# Designing an antibody Fv against a WYL domain-containing protein

The target is a WYL domain-containing protein from Planctomycetia: MTIEFWPRRRKPRAAPKPKPRRQRRPKLPIRAGQAHQKLSQAIICGDHELASWLDLVVKQDLVIGPPDAVKDLRERLDAVMEPLPA

The starting Fv, with each chain numbered sequentially: VH: QVQLVQSGAEVKKPGASVKVSCKASGYTSTTGAMHWVRQAPGQGLEWMGTILPVFDTTNYAQKFQGRVSMTRDTSTSTVYMELSSLRYEDTAVYYCARQELGRRKKKKKPSYLEFEYWGQGTLVTVSS VL: QSVLTQPASVSGSPGQSITISCTGTSSDIGNSKYVSWYQQHPGKAPKLMIYEVSKRPSGVSSRFSGSKSGNTASLTISGLQAEDEADYYCFSPANNNNHVFGGGTKLTVL

Predicted structure:
Amino acid sequence: MTIEFWPRRRKPRAAPKPKPRRQRRPKLPIRAGQAHQKLSQAIICGDHELASWLDLVVKQDLVIGPPDAVKDLRERLDAVMEPLPA
Amino acid sequence: QVQLVQSGAEVKKPGASVKVSCKASGYTSTTGAMHWVRQAPGQGLEWMGTILPVFDTTNYAQKFQGRVSMTRDTSTSTVYMELSSLRYEDTAVYYCARQELGRRKKKKKPSYLEFEYWGQGTLVTVSS
Amino acid sequence: QSVLTQPASVSGSPGQSITISCTGTSSDIGNSKYVSWYQQHPGKAPKLMIYEVSKRPSGVSSRFSGSKSGNTASLTISGLQAEDEADYYCFSPANNNNHVFGGGTKLTVL
């Protein structure tokens, strides 16, 4: 398990710049295991745009893999993404 | 309605560890992301890390890497935060806070209500 | 800088409007749709007042409003009342391991 961090920009600097805030969207179709990893990482890292996009991908059946793995991913996502009032 | 109930206050010596629990009660949903946020006396809010119980994944603030561990027990709707190698500056109130991720019927994007529900806080005092 | 910048304190009289600022970068405030604000009375847990920049949760008075311009988010409290005296924090998620709150603003109602 690896944790990333990003130091703030500083006027005097010799250190490399931090990595970009956003992760690239994976190409579709996406395998269930990769979707599981990227979705959970997007959520806990606060990448709300990527998390929202992956939520849509799962809802529209654009995930491939063993049926049990796809079902498990959908169930976990549905558990996290509760219905809100209008 | 979700309510978050935390374990009671603790007094610890420097070098010890503390484990604070946060149980969702009244409604069974502990399935969103749970954050831990601390507040030293007279100071602001400091984010420590996040656990996503359903995916069993964690993200820790760099400051706490190597000293913090967040775990869950889905059968009891409880998450835990353990902070080791305690120092005097770790004296603080420790809060669990639930990140609400929700879908709206007519929207393609979910809504993100960071920290809609908070536990009552747990005072941890590090003293000789 | 790992904290969003807020004034340390603001004050106002009952009935007036005040604004609390929260300044960051384009990546944490300017391009963010997810700025949130929290009210904290002494000895209490924080309470969510504003989410997604300008939306109010159920049960939060319409006297509280949020907005954003450039890299600065703002919380505006109109019709100031004694119970509004509290600490206020902004927050915006980072899409890395670096979530931060603002430094906090103490609001005094005179």
């Amino acid at each position: 398990m690896t944790i990333e961090f990003w130091p703030r920009r500083r006027k005097p600097r010799a250190a490399p710049k931090p990595k970009p805030r956003r992760q690239r969207r994976p190409k579709l179709p996406i395998r269930a295991g990769q979707a599981h990893q990227k979705l959970s990482q997007a959520i806990i890292c606060g990448d709300h745009e990527l998390a929202s996009w992956l939520d849509l991908v799962v809802k529209q059946d654009l995930v491939i893999g063993p049926p049990d793995a796809v079902k498990d991913l959908r169930e976990r996502l549905d558990a996290v993404m509760e219905p809100l009032p209008a | 309605q979700v309510q978050l109930v935390q374990s009671g206050a603790e007094v610890k010596k420097p070098g010890a560890s503390v484990k604070v629990s946060c149980k969702a009660s009244g409604y069974t949903s502990t399935t969103g992301a749970m954050h831990w946020v601390r507040q030293a006396p007279g100071q602001g809010l400091e984010w420590m890390g996040t656990i996503l119980p359903v995916f069993d994944t964690t993200n820790y603030a760099q400051k706490f890497q190597g000293r913090v561990s967040m775990t869950r027990d889905t059968s009891t709707s409880t998450v835990y935060m353990e902070l080791s190698s305690l120092r005097y500056e770790d004296t603080a109130v420790y809060y669990c806070a639930r990140q609400e991720l929700g879908r709206r019927k007519k929207k393609k994007k979910p809504s993100y209500l960071e920290f809609e529900y908070w536990g009552q806080g747990t005072l941890v005092t590090v003293s000789s | 800088q790992s904290v969003l910048t807020q004034p340390a304190s603001v004050s106002g009289s009952p009935g007036q409007s005040i604004t609390i600022s929260c300044t960051g970068t384009s990546s944490d405030i300017g391009n963010s749709k997810y700025v949130s604000w929290y009210q904290q009375h002494p000895g209490k847990a924080p309470k969510l007042m504003i989410y997604e920049v300008s939306k109010r949760p159920s049960g939060v008075s319409s006297r509280f409003s949020g907005s954003k311009s450039g890299n600065t988010a703002s919380l505006t409290i109109s019709g100031l009342q004694a119970e509004d005296e509290a600490d206020y924090y902004c927050f915006s998620p980072a899409n890395n391991n670096n979530h931060v709150f603002g430094g906090g603003t103490k609001l005094t109602v005179l």

All structures and binding outcomes here are predictions from computed models, not measurements.

## Heavy-chain loops near Ala79 and Glu82

Heavy Thr31 hydrogen-bonds to the backbone of target Ala79, and heavy Glu114 to target His48. Is heavy T31K with E114A a predicted gain, loss or wash? A loss. Lys31 only rests against Ala79, Ala114 loses hold of the target, and a salt bridge to target Glu49 disappears. Either swap could be responsible, and the starting design remains the baseline.

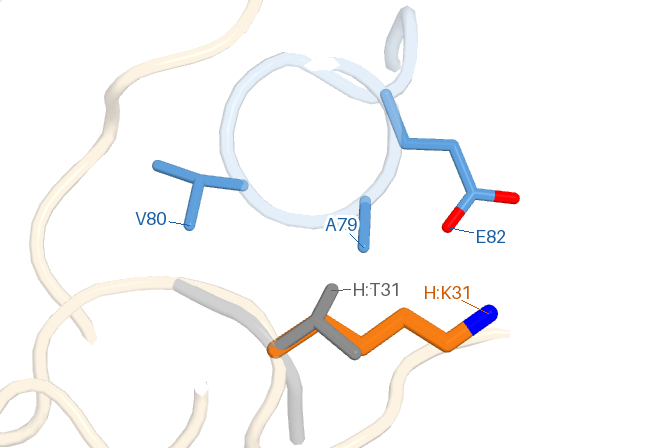
Heavy T31K near target Ala79, Val80 and Glu82, with the old side chain gray, the new one orange and target residues blue. Throughout, dashed lines are the polar contacts of just the one model drawn; the text counts only contacts that most of the models share.

Heavy Gly102 grazes target Glu82, while heavy Pro110 sits against target Ser52 and Met81. Is heavy G102K with P110L neutral for predicted binding? No, it helps, and this candidate becomes the baseline. Lys102 forms a salt bridge with Glu82. Leu110 adds contact with target Asp55 and a backbone hydrogen bond to Ser52, plausibly because leucine has the amide hydrogen that proline lacks. Neither swap can claim the credit alone.

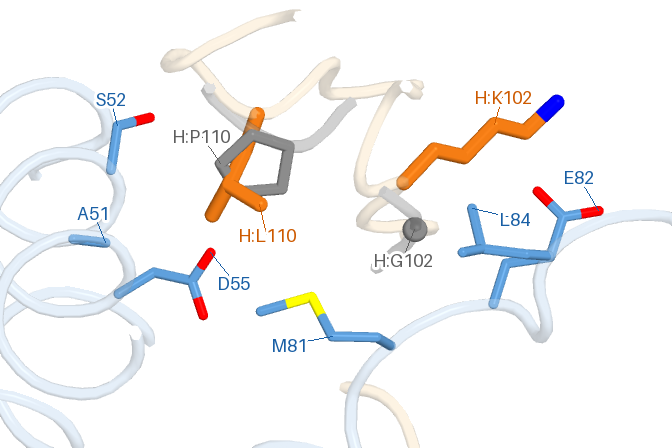
Heavy P110L and G102K near target Ser52, Asp55, Met81 and Glu82.

Heavy Thr31 still bonds to target Ala79. Which way does heavy T31K alone move predicted binding? Upward, and it joins the baseline. Lys31 hydrogen-bonds to the backbones of target Asp78, Ala79 and Met81, probably because its long, positive side chain suits the carbonyls exposed at this helix end. That casts suspicion on E114A in the first candidate, although the baseline has since changed.

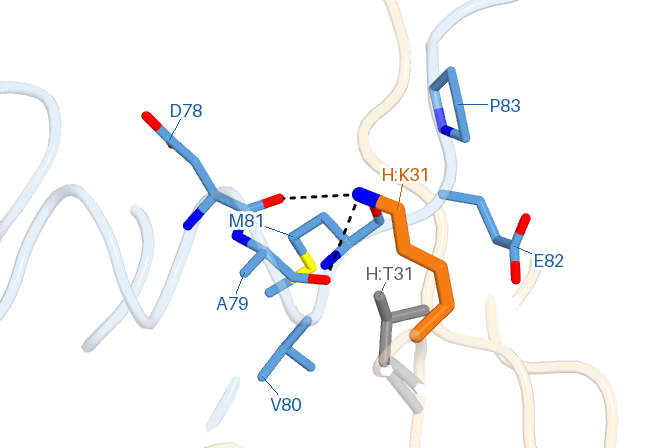
Heavy T31K near target Asp78, Ala79, Met81 and Glu82.

## CDR-H2 and neighboring loops

Heavy Thr57 lies against target Ser40. Does the model make heavy T57L a gain, loss or wash? A wash, so threonine stays. Leucine also reaches target Ile44, but heavy Leu52 loses Ser40, perhaps canceling any benefit.

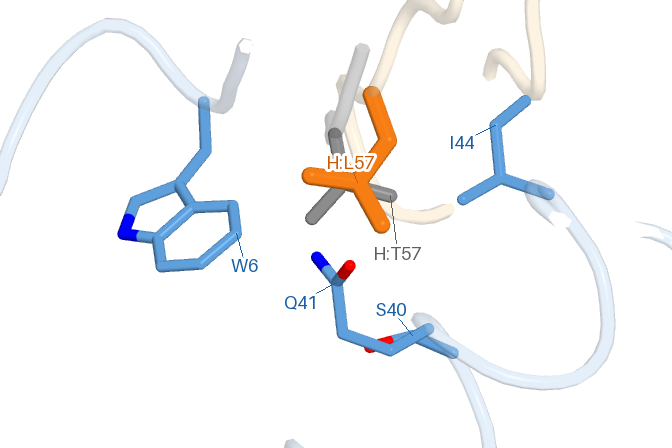
Heavy T57L near target Ser40, Gln41 and Ile44.

Heavy Thr30 brushes target Ala79, and heavy Leu52 covers target Ser40, Ile43, Ile44 and Val80. Heavy Arg103 pairs with target Asp55 and Asp78, and light Tyr34 bonds to target Glu49. Are heavy T30L, L52S and R103S plus light Y34M neutral together? No, predicted binding is far worse, and the candidate is dropped. No reliable pose emerges, possibly because hydrophobic and charged anchors vanish at once.

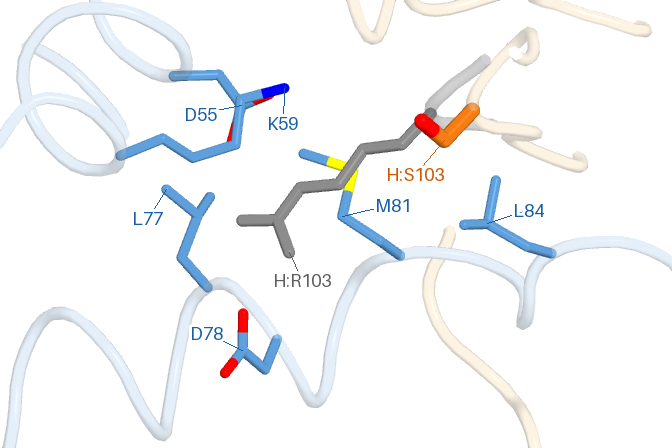
Heavy R103S overlaid on the earlier pose, near target Asp55, Lys59 and Asp78.

Heavy Leu101 touches target Ile43 and Met81, and heavy Lys108 touches target Leu56. Where do heavy L101V and K108L take predicted binding? Downward, so neither is kept. Val101 loses Ile43 but retains its backbone bond to target Glu82, while Leu108 still meets Leu56. Either the shorter reach or the lost charge could matter.

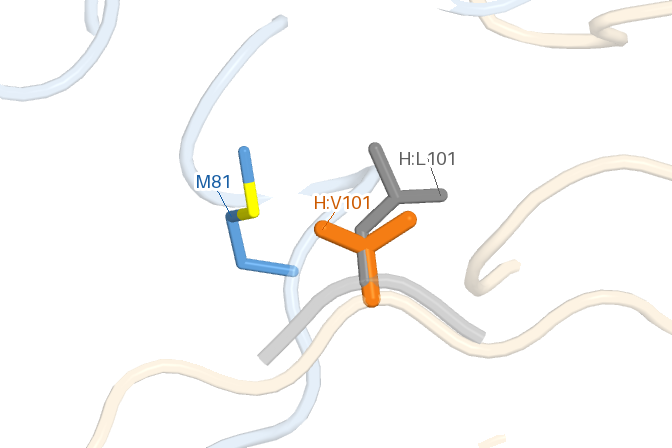
Heavy L101V beside target Met81.

## The CDR-H3 tip and the light chain

Heavy Lys105 barely reaches target Leu84, and light Lys33 only skims target Glu49. Is heavy K105R with light K33P an expected gain, loss or wash? A wash, leaving the baseline unchanged. Both replacements stay just as distant, with apparently little to influence.

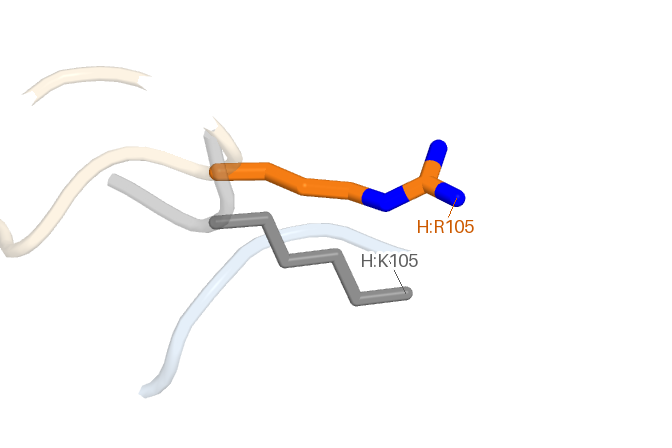
Heavy K105R, with no target residue close enough to draw.

Light Asn97 rests on target Cys45. Is light N97Y neutral for predicted binding? Yes, and it is not adopted. The ring adds contact with target Pro20, but that loop may be too mobile to reward it.

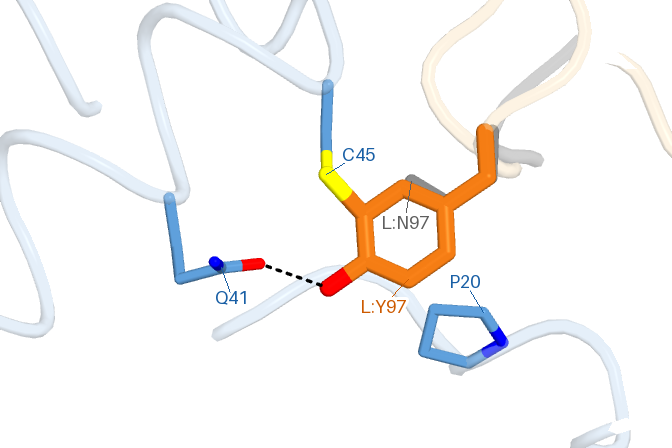
Light N97Y near target Pro20, Gln41 and Cys45.

Light Asn95 makes glancing contact with target Arg22 and Asp47. Which way does light N95F shift predicted binding? Neither way, so asparagine stays. Phenylalanine lies against both residues and target Arg21, but such charged neighbors probably offer little hydrophobic burial.

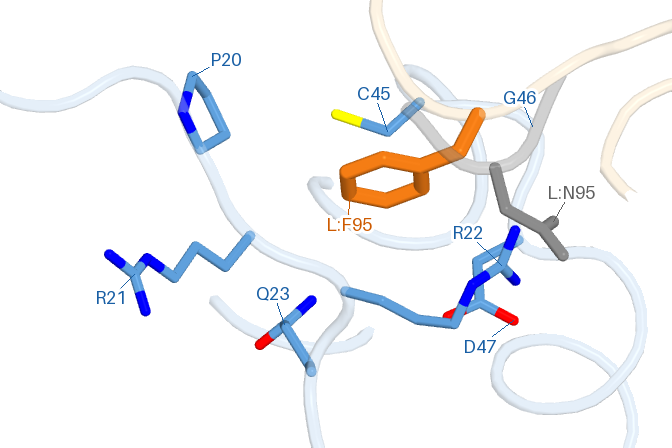
Light N95F near target Arg21, Arg22 and Asp47.

## The helical face

Heavy Arg103 bridges target Asp55 and Asp78, despite the like charge of nearby target Lys59. Is heavy R103Y a predicted gain, loss or wash? A large loss, and arginine stays. Tyrosine touches Lys59 and makes backbone bonds to target Glu82 and Leu84, but both salt bridges go and the pose shifts. This lone swap suggests that the aspartates need a positive partner.

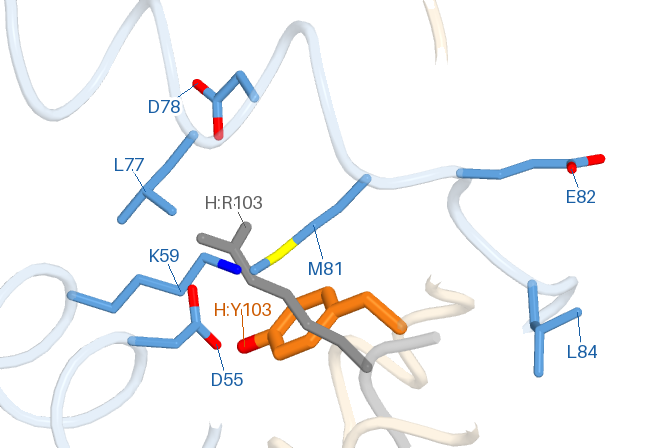
Heavy R103Y near target Asp55, Lys59 and Asp78.

Heavy Lys31 grips the target backbone around Ala79, and heavy Glu100 sits by the like-charged target Glu82. Heavy Lys109 pairs with target Glu49, and heavy Glu114 bonds to target His48. Are heavy K31G, E100I, K109P and E114Y neutral overall? No, predicted binding weakens, and the baseline stands. In a shifted pose, Ile100 meets Glu82 and Pro109 meets His48, while Gly31 and Tyr114 mostly disengage. The lost polar bonds probably outweigh any relief from repulsion.

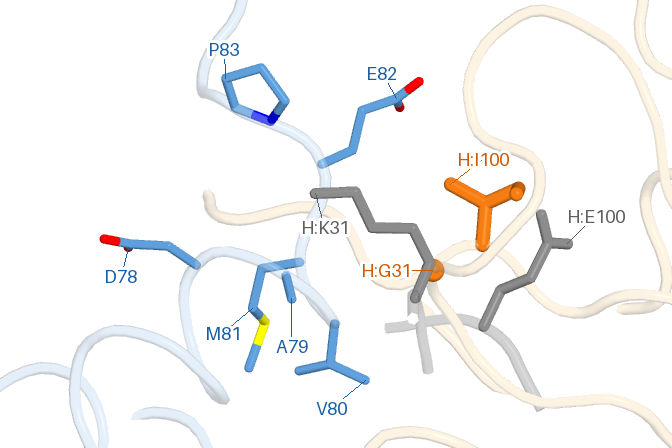
Heavy K31G and E100I near target Asp78, Ala79, Met81 and Glu82.

Heavy Asn59 hydrogen-bonds to the backbone of target Ile44, much as heavy Lys31 does at target Ala79. Which way do heavy K31F and N59F send predicted binding? Sharply downward, and both are discarded. The model finds no convincing pose. Phenylalanine's side chain cannot make either bond, and its bulk may also interfere.

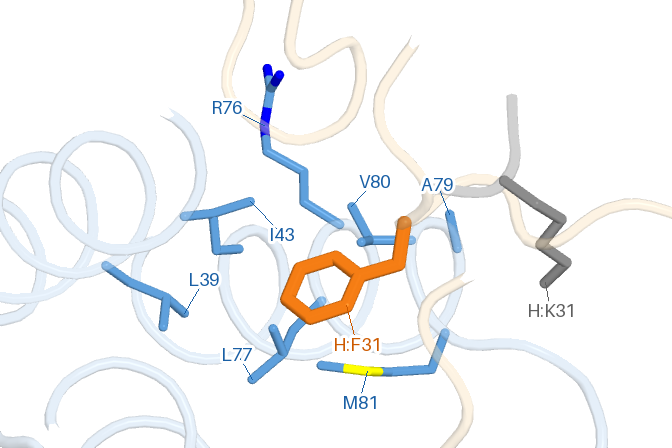
Heavy K31F overlaid on the earlier pose, near target Ala79, Val80 and Met81.

Heavy Leu52 spans target Ser40, Ile43, Ile44 and Val80, and heavy Glu100 adjoins target Glu82. Heavy Lys109 and light Tyr34 both engage target Glu49. Do heavy L52V, E100M and K109F plus light Y34L model as a gain, loss or wash? A loss, so none carries forward. The pose moves, Val52 retains only Ile44, and Met100 stays by Glu82. Phe109 and Leu34 touch target His48 but abandon Glu49. Thinner packing and lost polar partners may both contribute.

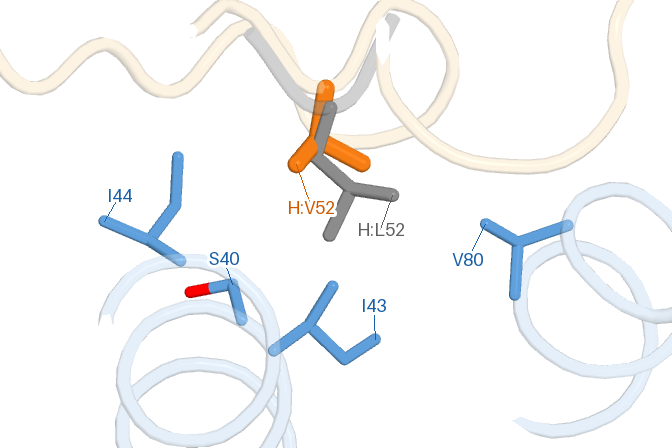
Heavy L52V near target Ser40, Ile43, Ile44 and Val80.

Heavy Phe55 nestles among target His36, Ser40, Leu73, Arg76 and Val80. Heavy Thr57, Glu100 and Glu114 meet target Ser40, Glu82 and His48, respectively. Is combining heavy F55Y, T57I, E100Y and E114N neutral? No, predicted binding falls steeply, and the baseline holds. Tyr55 bonds to His36 but leaves Leu73 and Val80, perhaps because its hydroxyl fits poorly there. Ile57 and Tyr100 gain packing, yet Asn114 disengages and heavy Lys31 loses backbone bonds as the pose shifts, so blame is hard to assign.

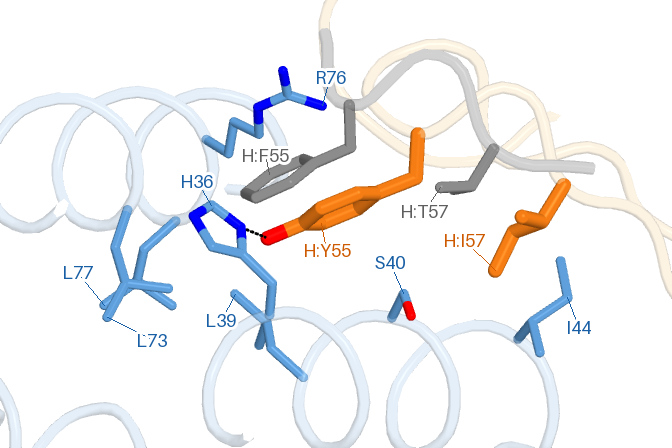
Heavy F55Y and T57I near target His36, Ser40, Ile44 and Leu73.

Heavy Phe55 occupies that same pocket, while heavy Leu110 contacts target Ser52, Asp55 and Met81. Where do heavy F55T and L110P take predicted binding? Far downward, and the candidate is set aside. It has no dependable pose. Since the starting design docks with Pro110, the lost ring is the likelier cause, though it is not tested alone.

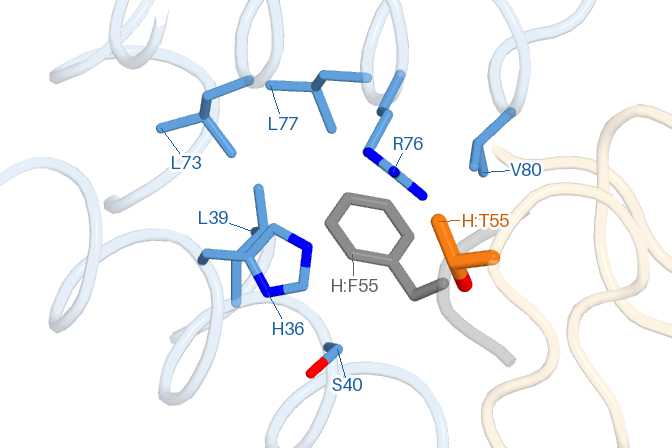
Heavy F55T overlaid on the earlier pose, near target His36, Leu73, Arg76 and Val80.

## Around His48, Met81 and Glu82

Heavy Thr50 touches target Ile44, heavy Gln99 grazes target Ile43 and His48, and heavy Glu100 faces target Glu82. Heavy Tyr112 bonds to target Ser52 and the His48 backbone. Are heavy T50G, Q99E, E100K and Y112F together a predicted gain, loss or wash? A gain, making this the baseline. Gly50 and Glu99 hardly touch the target, and Phe112 keeps only its packing on His48. Lys100 removes a like-charge pairing, though it forms no salt bridge. The pose also shifts, bringing heavy Phe55 to target Leu77 and letting heavy Thr57 bond to target Ser40. Charge relief and better seating are both plausible reasons.

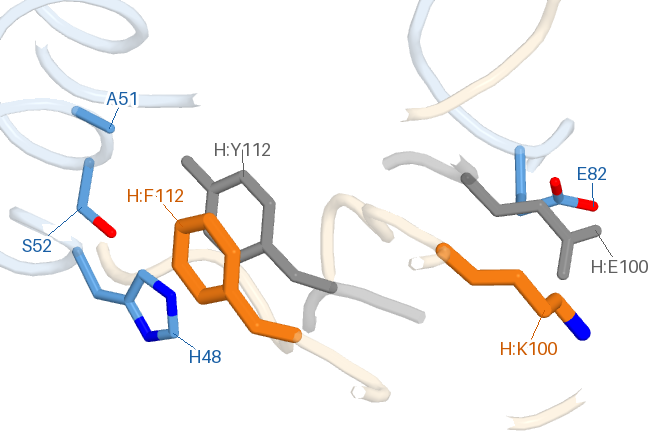
Heavy Y112F and E100K near target His48, Ser52 and Glu82.

Light Lys33 skims target Glu49, while light Tyr34 bonds to it and leans on target His48. Is light K33R with Y34K neutral in the model? Yes, and the baseline stays. Both replacements largely lose contact, and heavy Glu114 loses its bond to His48. The contacts do not explain why this costs so little.

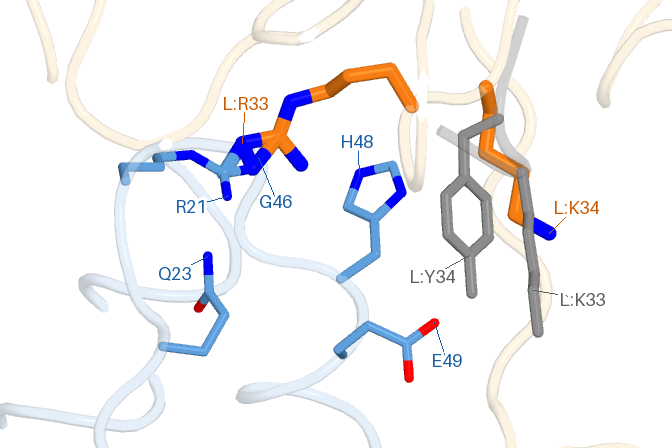
Light Y34K and K33R near target His48 and Glu49.

Heavy Ser29 has no lasting target contact, whereas heavy Leu101 touches target Ile43, Val80 and Met81. Which way do heavy S29A and L101A move predicted binding? Neither way, and they are not kept. Ala29 remains unengaged, while Ala101 keeps Met81 and the backbone bond to target Glu82. Side-chain length therefore seems secondary here, hinting that the earlier L101V loss comes from its partner K108L or from valine's branching.

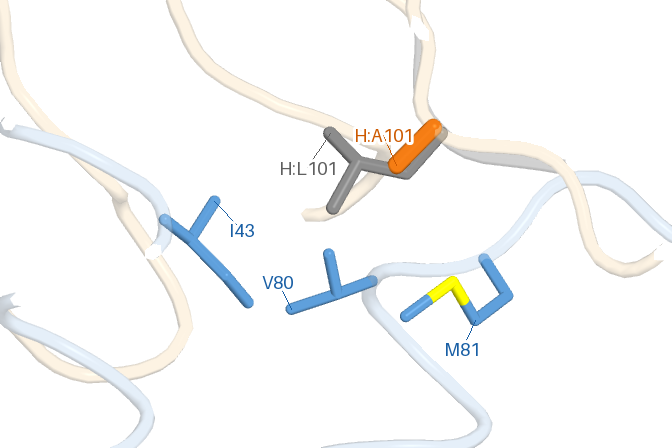
Heavy L101A near target Ile43, Val80 and Met81.

## What the target wants

The best design carries heavy T31K, T50G, Q99E, E100K, G102K, P110L and Y112F, and is predicted to bind far better than the start: VH: QVQLVQSGAEVKKPGASVKVSCKASGYTSTKGAMHWVRQAPGQGLEWMGGILPVFDTTNYAQKFQGRVSMTRDTSTSTVYMELSSLRYEDTAVYYCAREKLKRRKKKKKLSFLEFEYWGQGTLVTVSS VL: QSVLTQPASVSGSPGQSITISCTGTSSDIGNSKYVSWYQQHPGKAPKLMIYEVSKRPSGVSSRFSGSKSGNTASLTISGLQAEDEADYYCFSPANNNNHVFGGGTKLTVL

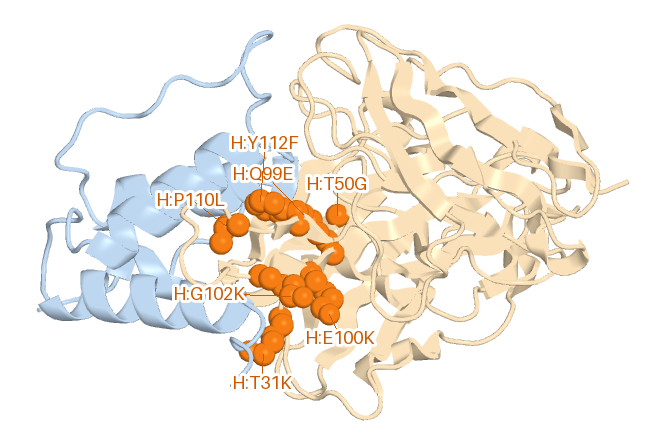
The final complex, with the target pale blue, the binder pale orange and side chains that differ from the start as orange spheres.

The predictions favor positive charge along the target's acidic surface. The clearest cases, each tested alone, are heavy Arg103 between target Asp55 and Asp78, and heavy Lys31 at the target backbone around Ala79. With less direct support, they favor heavy Lys100 and Lys102 near target Glu82, and heavy Lys109 opposite target Glu49.

They also favor substantial nonpolar side chains on the helices: heavy Phe55 by target Leu73, Leu77 and Val80, heavy Leu52 over target Ile43 and Val80, and heavy Leu110 against target Met81. Heavy Asn59 and Glu114 look worth keeping as polar partners for the target's Ile44 backbone and His48, although this evidence all comes from combined swaps.

Avoid trading charged or hydrogen-bonding anchors for hydrophobic bulk, or shrinking heavy positions 52 and 55. Larger side chains at heavy 57 and light 95 and 97 add contact without a predicted benefit.